The target is a bacterial DUF6883 domain-containing protein, with this sequence: MKLPNPDNTVVERDKLVSYLLNAAHPDNGGKARFFQGLGFQRDRWETLATALRKLAREAAVMQSLESPHGQKYVIVGEIESPSGRVAMVQTIWIVERGADMPRLVTAYPYEE

The starting binder is an antibody Fv, its heavy (H:) and light (L:) chains each numbered sequentially: VH: EVQLVESGGGLVQPGGSLRLSCAASGFSFSNYLMVWVRQAPGKGLEWVAFIWPGDGEKYYADTMKGRFTISRDNSKNTLYLQMNSLRAEDTAVYYCTRLSLRSGLLDVWGQGTLVTVSS VL: DIQMTQSPSSLSASVGDRVTITCSASSSVDYVYWYQQKPGKSPKPWIYRTSNLASGVPSRFSGSGSGTDFTLTISSLQPEDFATYYCQHQSFDAVTFGQGTKVEIK

A model of the two together, with the target as the first chain:
């Protein structure tokens, strides 16, 4: 139960810089505060991208949902952070119809 | 205790508008895909809309597109349904429910709120 | 879009009878979910991922199937099983319910 093509995941710069690490984005919902509190920085977005891609490569898929437009995958697990803290995150990935590489849709704190 | 409580139902004329709310408690609301399902008197369950956790991507049943807007406010643990251009066939009990991304189950349901659209 | 068709629409059976409700999808699906609803009440989760009983569901209930054809079975019908049962499927962009099967006790 692994993400398909797990070594070739796509984490877009704009997803991180313009959304996940951007507190001013209207749909941010506290994600920037969360990731920045762990030491991830907007001007060093690649560090968060690397952590999320590592999670996607190593963790099992918790849930998978198909549609005519592609497939979404939910992965929950720990990421290591620049602060040295480990945090649980929920991530959503998509393989669109006709694509072969999973692309990050979003990531946020996972709370039990 | 995990709970969903709907409110905002009532009597409205055709063409009117109504906003439903669903207050969530006892769980991490931000983790869940949140769903509106309705049931006309004596009829079956009909999906209305759902909203993904995280990015808030929204999906609607075809018959509701353009008239209904689902939204969520994670800071208030509240789900909303804005209903515009209401029609008699929108008369139903509207349920709030959550979809577990672990089991795939609609595992907690509210008691429902009645919307009556009558000329 | 996937359509879910339940059969029968309603049935009457005696206490102790074996009851089977079917759910057919318009194309192949991975899993089907089942809900029980009693009159005047909200639906209750009943079976998830085709065959797993939700918490508190009696062991006389079972679910099975694959591809397009799924069933809910009650091995020995009890008076408290009077209800309407719905099958359901979801994709990442839609939810679909069957039309329901009303189970009545003779």

The structures and the effects on binding are all computed, read from how a structure prediction model judges each interface, and none has been measured.

## Trial 1: H:N31K + H:G54A + L:F92D

In the starting design, the H:Asn31 side chain hydrogen-bonds to the backbone of target Glu111, and the H:Gly54 backbone bonds to target Tyr19 and Lys31. L:Phe92 packs across target Leu65, Ser67, His69, Gly70, Gln71 and Lys72, and pairs backbone to backbone with target Glu66.

Introducing these swaps into the binder sharply decreases its predicted affinity for the target. The model finds no reliable placement, so the incumbent stays. One likely factor is L:Asp92, which puts a negative charge near Glu66 in place of a broad aromatic ring.

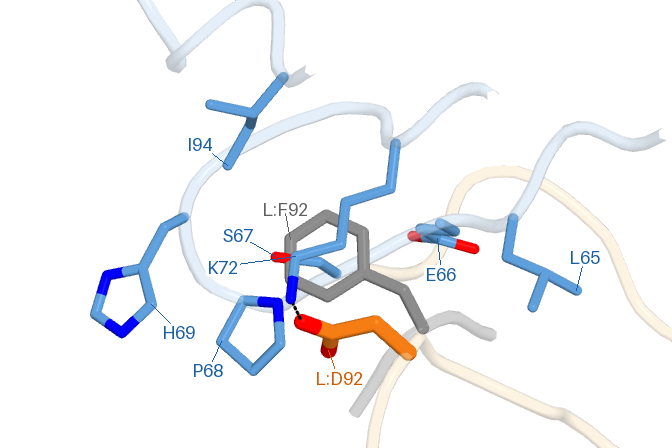
L:F92D with target Leu65, Glu66, Ser67, Pro68, His69, Lys72 and Ile94; old side chain gray, new one orange, target residues blue. Each close-up shows one of several predicted models, with close polar atoms joined by dashes; some don't hold up in repeat predictions, and the text doesn't count them.

## Trial 2: H:S30V + H:G104R + L:R49K

H:Ser30 only grazes target Tyr108, and H:Gly104 only grazes target Gln63. L:Arg49 hydrogen-bonds to Gln63.

Note re this trio: it is predicted to weaken affinity for the target by a wide margin. The incumbent stays, and the variant has no dependable pose. L:Lys49 keeps the positive charge, so charge loss cannot be the reason; the contacts don't say which swap matters.

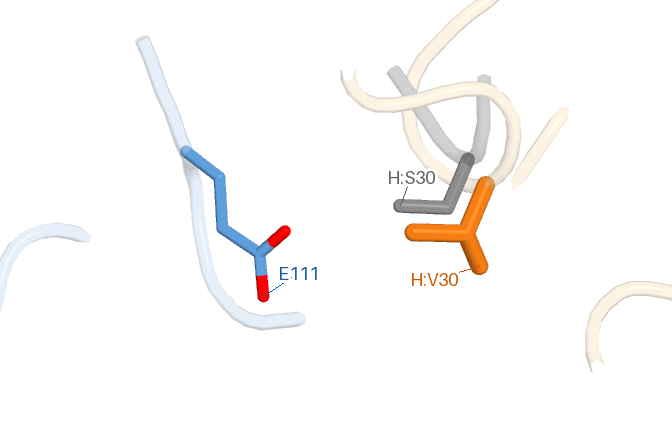
H:S30V laid onto the earlier design's pose, with target Glu111.

## Trial 3: H:S30M + H:P53M + L:F92E

H:Ser30 still makes only its slight touch on Tyr108, while H:Pro53 packs against that same tyrosine. L:Phe92 holds its broad patch around Leu65 and Lys72.

Think of this combination as a steep predicted downgrade to binding. The incumbent is kept, as the model cannot settle the complex. L:Glu92, like aspartate before it, probably suffers from bringing negative charge close to target Glu66.

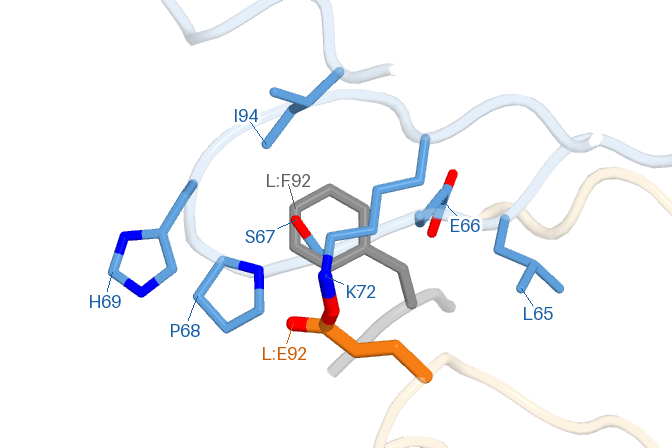
L:F92E with target Leu65, Glu66, Ser67, Pro68, His69, Lys72 and Ile94.

## Trial 4: H:S103T + L:F92V

H:Ser103 lies at the edge of the interface, just reaching target Gln63. L:Phe92 is again the broad aromatic contact, this time exchanged for a smaller, uncharged side chain.

Introducing this pair into the binder greatly decreases its predicted affinity for the target. The incumbent survives, and no trustworthy pose emerges. Valine offers less surface than phenylalanine, which may contribute, but H:S103T changes at the same time.

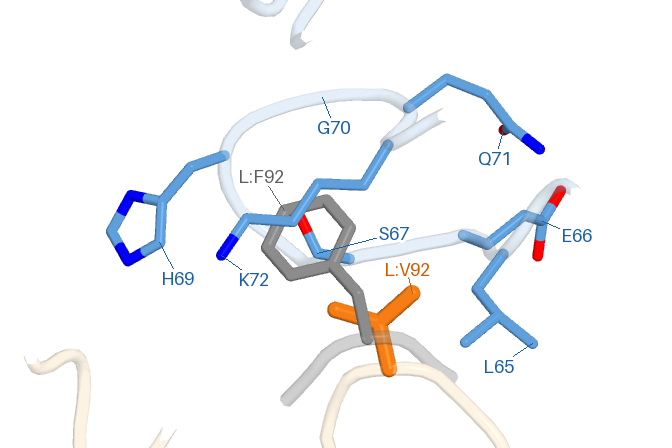
L:F92V with target Leu65, Glu66, Ser67, His69, Gly70, Gln71 and Lys72.

## Trial 5: H:N31R + H:E57R

H:Asn31 bonds through its side chain to the Glu111 backbone. H:Glu57 forms a salt bridge with target Lys72.

Note re this pair: predicted affinity for the target weakens severely. The incumbent stays, with the variant's binding mode unresolved. H:Arg57 would set positive charge against Lys72, a plausible source of repulsion.

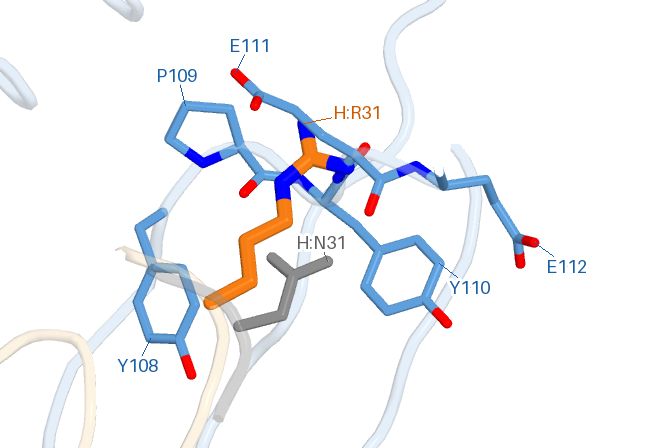
H:N31R laid onto the earlier design's pose, with target Tyr108, Pro109, Tyr110, Glu111 and Glu112.

## Trial 6: H:Y59D + L:R49T

H:Tyr59 makes a marginal contact with Lys72, and L:Arg49 hydrogen-bonds to Gln63.

Think of this pair as a large predicted downgrade to binding. The incumbent holds, and the model commits to no pose. An aspartate near Lys72 sounds favorable on charge alone, so the contacts leave this result unexplained. Threonine's shorter reach at L:49 may play a part.

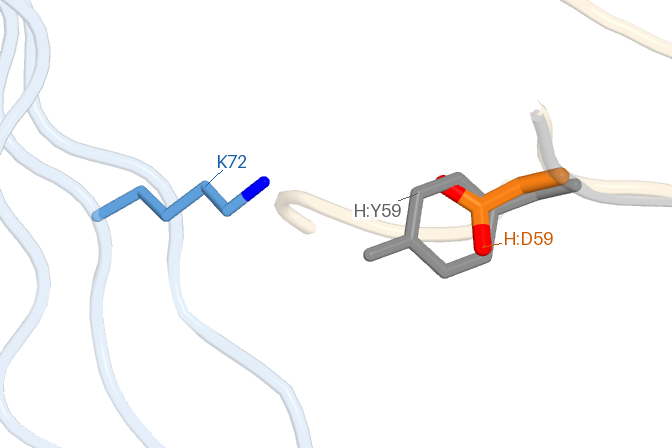
H:Y59D laid onto the earlier design's pose, with target Lys72.

## Trial 7: H:G54L + L:S91R

H:Gly54 uses its backbone to bond with Tyr19 and Lys31. L:Ser91 packs against target Ser67.

Introducing both swaps into the binder markedly decreases its predicted affinity for the target. The incumbent remains, since the new complex has no convincing arrangement. Both positions gain considerable bulk, which may crowd close contacts.

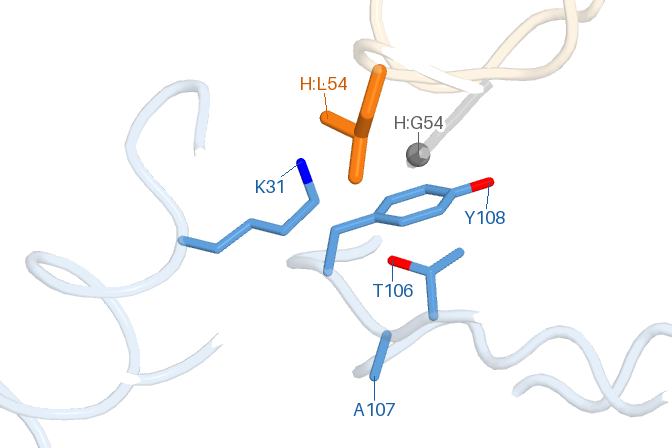
H:G54L laid onto the earlier design's pose, with target Lys31, Thr106, Ala107 and Tyr108.

## Trial 8: H:S30F + H:D55A + H:S100T

All three old residues sit at the margins: H:Ser30 by Tyr108, H:Asp55 by Tyr19, Val105 and Thr106, and H:Ser100 by Gln63.

Note re this trio: it is predicted to weaken affinity for the target heavily. The incumbent stays, and the pose is again uncertain. Such light contacts don't account for so large a drop.

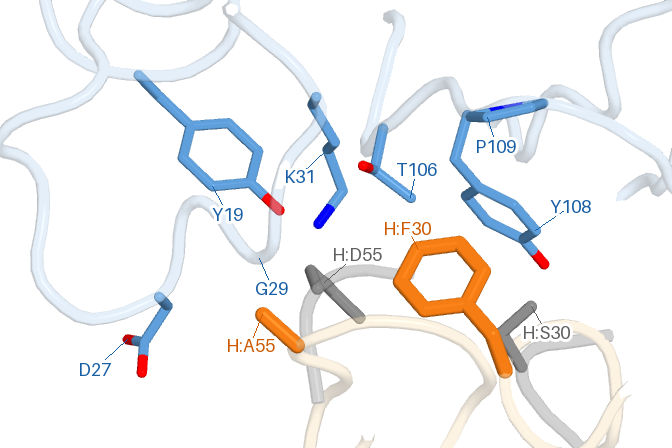
H:S30F and H:D55A laid onto the earlier design's pose, with target Tyr19, Asp27, Gly29, Lys31, Thr106, Tyr108 and Pro109.

## Trial 9: H:G54R + H:R102H

H:Gly54 makes its backbone bonds to Tyr19 and Lys31. H:Arg102 packs on target Met62 and hydrogen-bonds to Tyr110.

Think of this pair as a major predicted downgrade to binding. The incumbent is retained, with no firm pose for the variant. H:Arg54 would bring positive charge and bulk near Lys31, a likely liability.

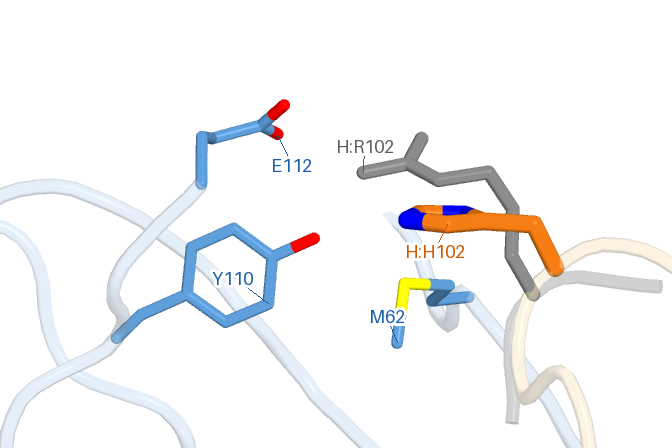
H:R102H laid onto the earlier design's pose, with target Met62, Tyr110 and Glu112.

## Trial 10: H:N31Y + H:L101I + L:F92G

H:Asn31 bonds to the Glu111 backbone, H:Leu101 packs on target Val74, and L:Phe92 covers the patch from Leu65 to Lys72.

Introducing this trio into the binder strongly decreases its predicted affinity for the target. The incumbent stays, as the model gives no stable answer. Glycine removes the whole side chain at L:92, probably sacrificing packing.

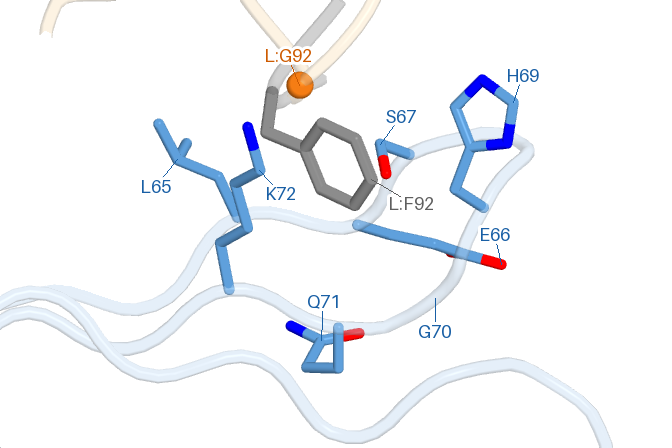
L:F92G with target Leu65, Glu66, Ser67, His69, Gly70, Gln71 and Lys72.

## Trial 11: H:G54V + H:E57K

H:Gly54 bonds to Tyr19 and Lys31 through its backbone, and H:Glu57 is salt-bridged to Lys72.

Note re this pair: affinity for the target is predicted to weaken dramatically. The incumbent stands, and the interface cannot be placed with confidence. H:Lys57 faces Lys72 with like charge, the same probable problem as arginine there.

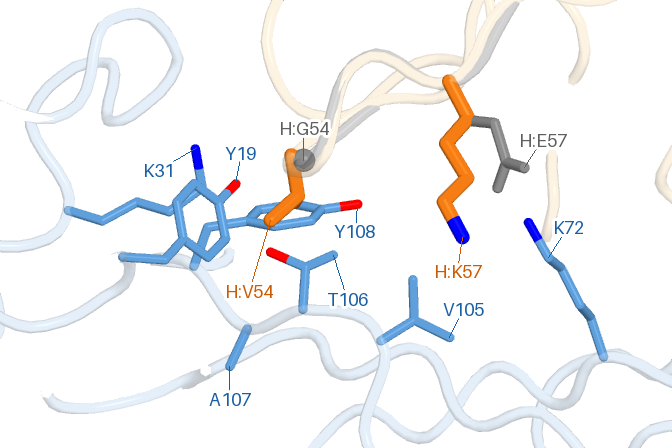
H:G54V and H:E57K laid onto the earlier design's pose, with target Tyr19, Lys31, Lys72, Val105, Thr106, Ala107 and Tyr108.

## Trial 12: H:S28L + H:L101S + L:S91T

H:Ser28 packs on Glu111, H:Leu101 on Val74, and L:Ser91 on Ser67.

Think of this trio as a severe predicted downgrade to binding. The incumbent is unchanged, and the variant's pose is unreliable. H:Ser101 gives up greasy surface facing a valine, which may hurt.

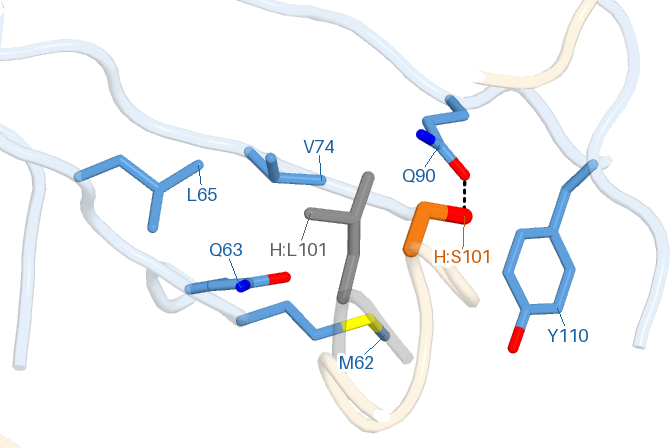
H:L101S with target Met62, Gln63, Leu65, Val74, Gln90 and Tyr110.

## Trial 13: H:R102P + H:G104L + L:F92V

H:Arg102 contacts Met62 and Tyr110, H:Gly104 barely meets Gln63, and L:Phe92 spans its usual patch.

Introducing these swaps into the binder increases its predicted affinity for the target, a plain gain. All three carry forward in a new incumbent. H:Pro102 bonds through its backbone to Gln63 and packs on target Gln90, Tyr110 and Glu112; H:Leu104 packs on Gln63 and Leu65. L:Val92 keeps Leu65, Glu66 and Ser67. H:Ser100 gains a hydrogen bond to Glu112, while H:Trp52 and H:Leu101 lose packing. The added nonpolar contact from H:Leu104 may help offset the smaller L:92 side chain.

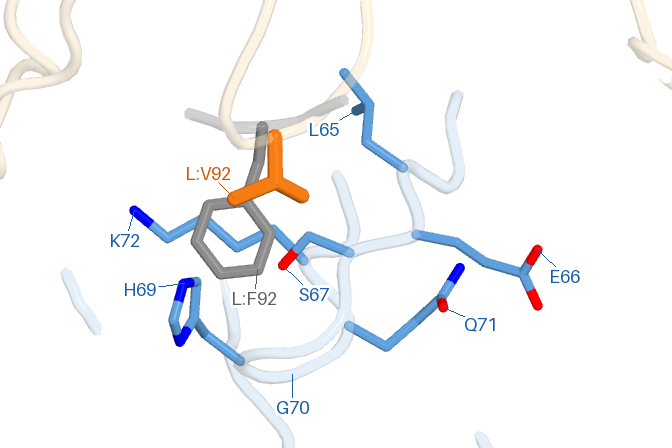
L:F92V with target Leu65, Glu66, Ser67, His69, Gly70, Gln71 and Lys72.

## Trial 14: L:Q90V + L:V95L

In the new incumbent, L:Gln90 barely reaches Leu65, and L:Val95 has no steady target contact.

Note re this pair: it is predicted to improve affinity for the target by a large margin. Both swaps join the incumbent. Neither new side chain gains a real contact of its own. Elsewhere, H:Trp52 packs on Leu65 again and L:Val92 regains backbone pairing with Glu66, though H:Glu57 loses its salt bridge with Lys72. An indirect effect seems likely, but the contacts don't establish it.

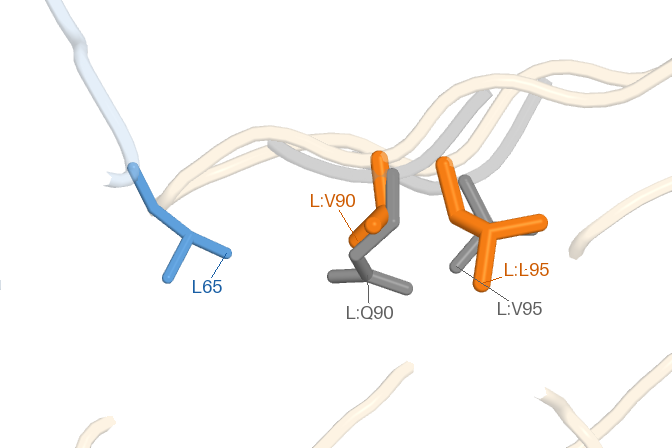
L:Q90V and L:V95L with target Leu65.

## Trial 15: H:S28N + L:Y33F + L:D93E

In this incumbent, H:Ser28 hydrogen-bonds to Glu111, L:Tyr33 brushes Gln63, and L:Asp93 packs on Ser67.

Think of this trio as a large predicted downgrade to binding. The incumbent stays. L:Glu93 adds packing and a hydrogen bond with His69, but H:Asn28 and L:Phe33 make no steady contact, and H:Ser100 loses its bond to Glu112. Those lost polar contacts may outweigh the gain.

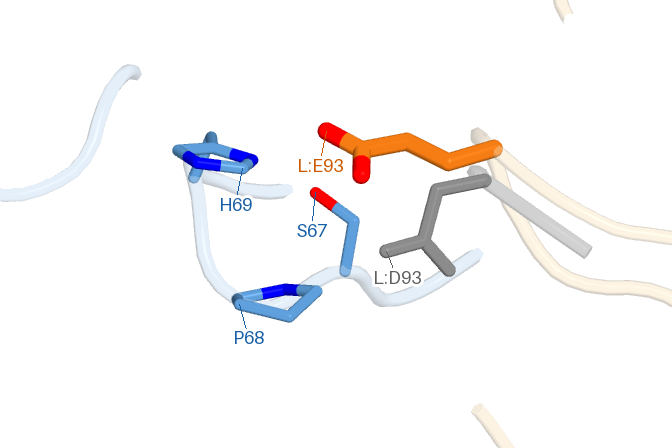
L:D93E with target Ser67, Pro68 and His69.

## What this target wants from a binder

The overall best is the incumbent from trial 14, carrying H:R102P + H:G104L + L:F92V + L:Q90V + L:V95L, with a large predicted gain over the start: VH: EVQLVESGGGLVQPGGSLRLSCAASGFSFSNYLMVWVRQAPGKGLEWVAFIWPGDGEKYYADTMKGRFTISRDNSKNTLYLQMNSLRAEDTAVYYCTRLSLPSLLLDVWGQGTLVTVSS VL: DIQMTQSPSSLSASVGDRVTITCSASSSVDYVYWYQQKPGKSPKPWIYRTSNLASGVPSRFSGSGSGTDFTLTISSLQPEDFATYYCQHVSVDALTFGQGTKVEIK

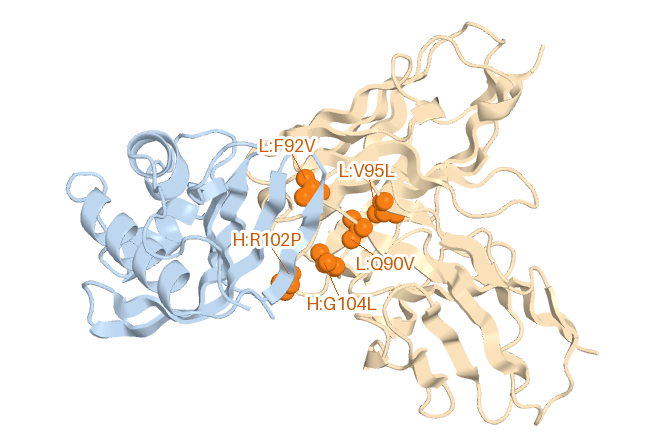
The whole final complex, target pale blue and binder pale orange, with side chains that differ from the start as orange spheres.

The predictions favor nonpolar side chains around target Leu65: H:Trp52, H:Leu104 and L:Val92. At L:92, acids and glycine fail in every combination tried, while valine fails in one setting and succeeds in another, so its value depends on its partners. H:Pro102 suits the Gln63, Gln90 and Tyr110 region, though its share of the gain is not isolated.

Near Lys72, the predictions favor an acid: H:Asp55 forms the salt bridge in the final model, and basic swaps at H:57 appear only in losing sets. Small polar residues suit the edge, with H:Ser28 and H:Ser100 bonding to Glu111 and Glu112, and H:Asn31 to Lys31. L:Arg49 keeps its bond to Gln63.

Best avoided are side chains at H:Gly54 and larger replacements at H:Asn31 or L:Ser91. Every such trial loses, but always alongside other swaps, so these remain cautions, not proofs.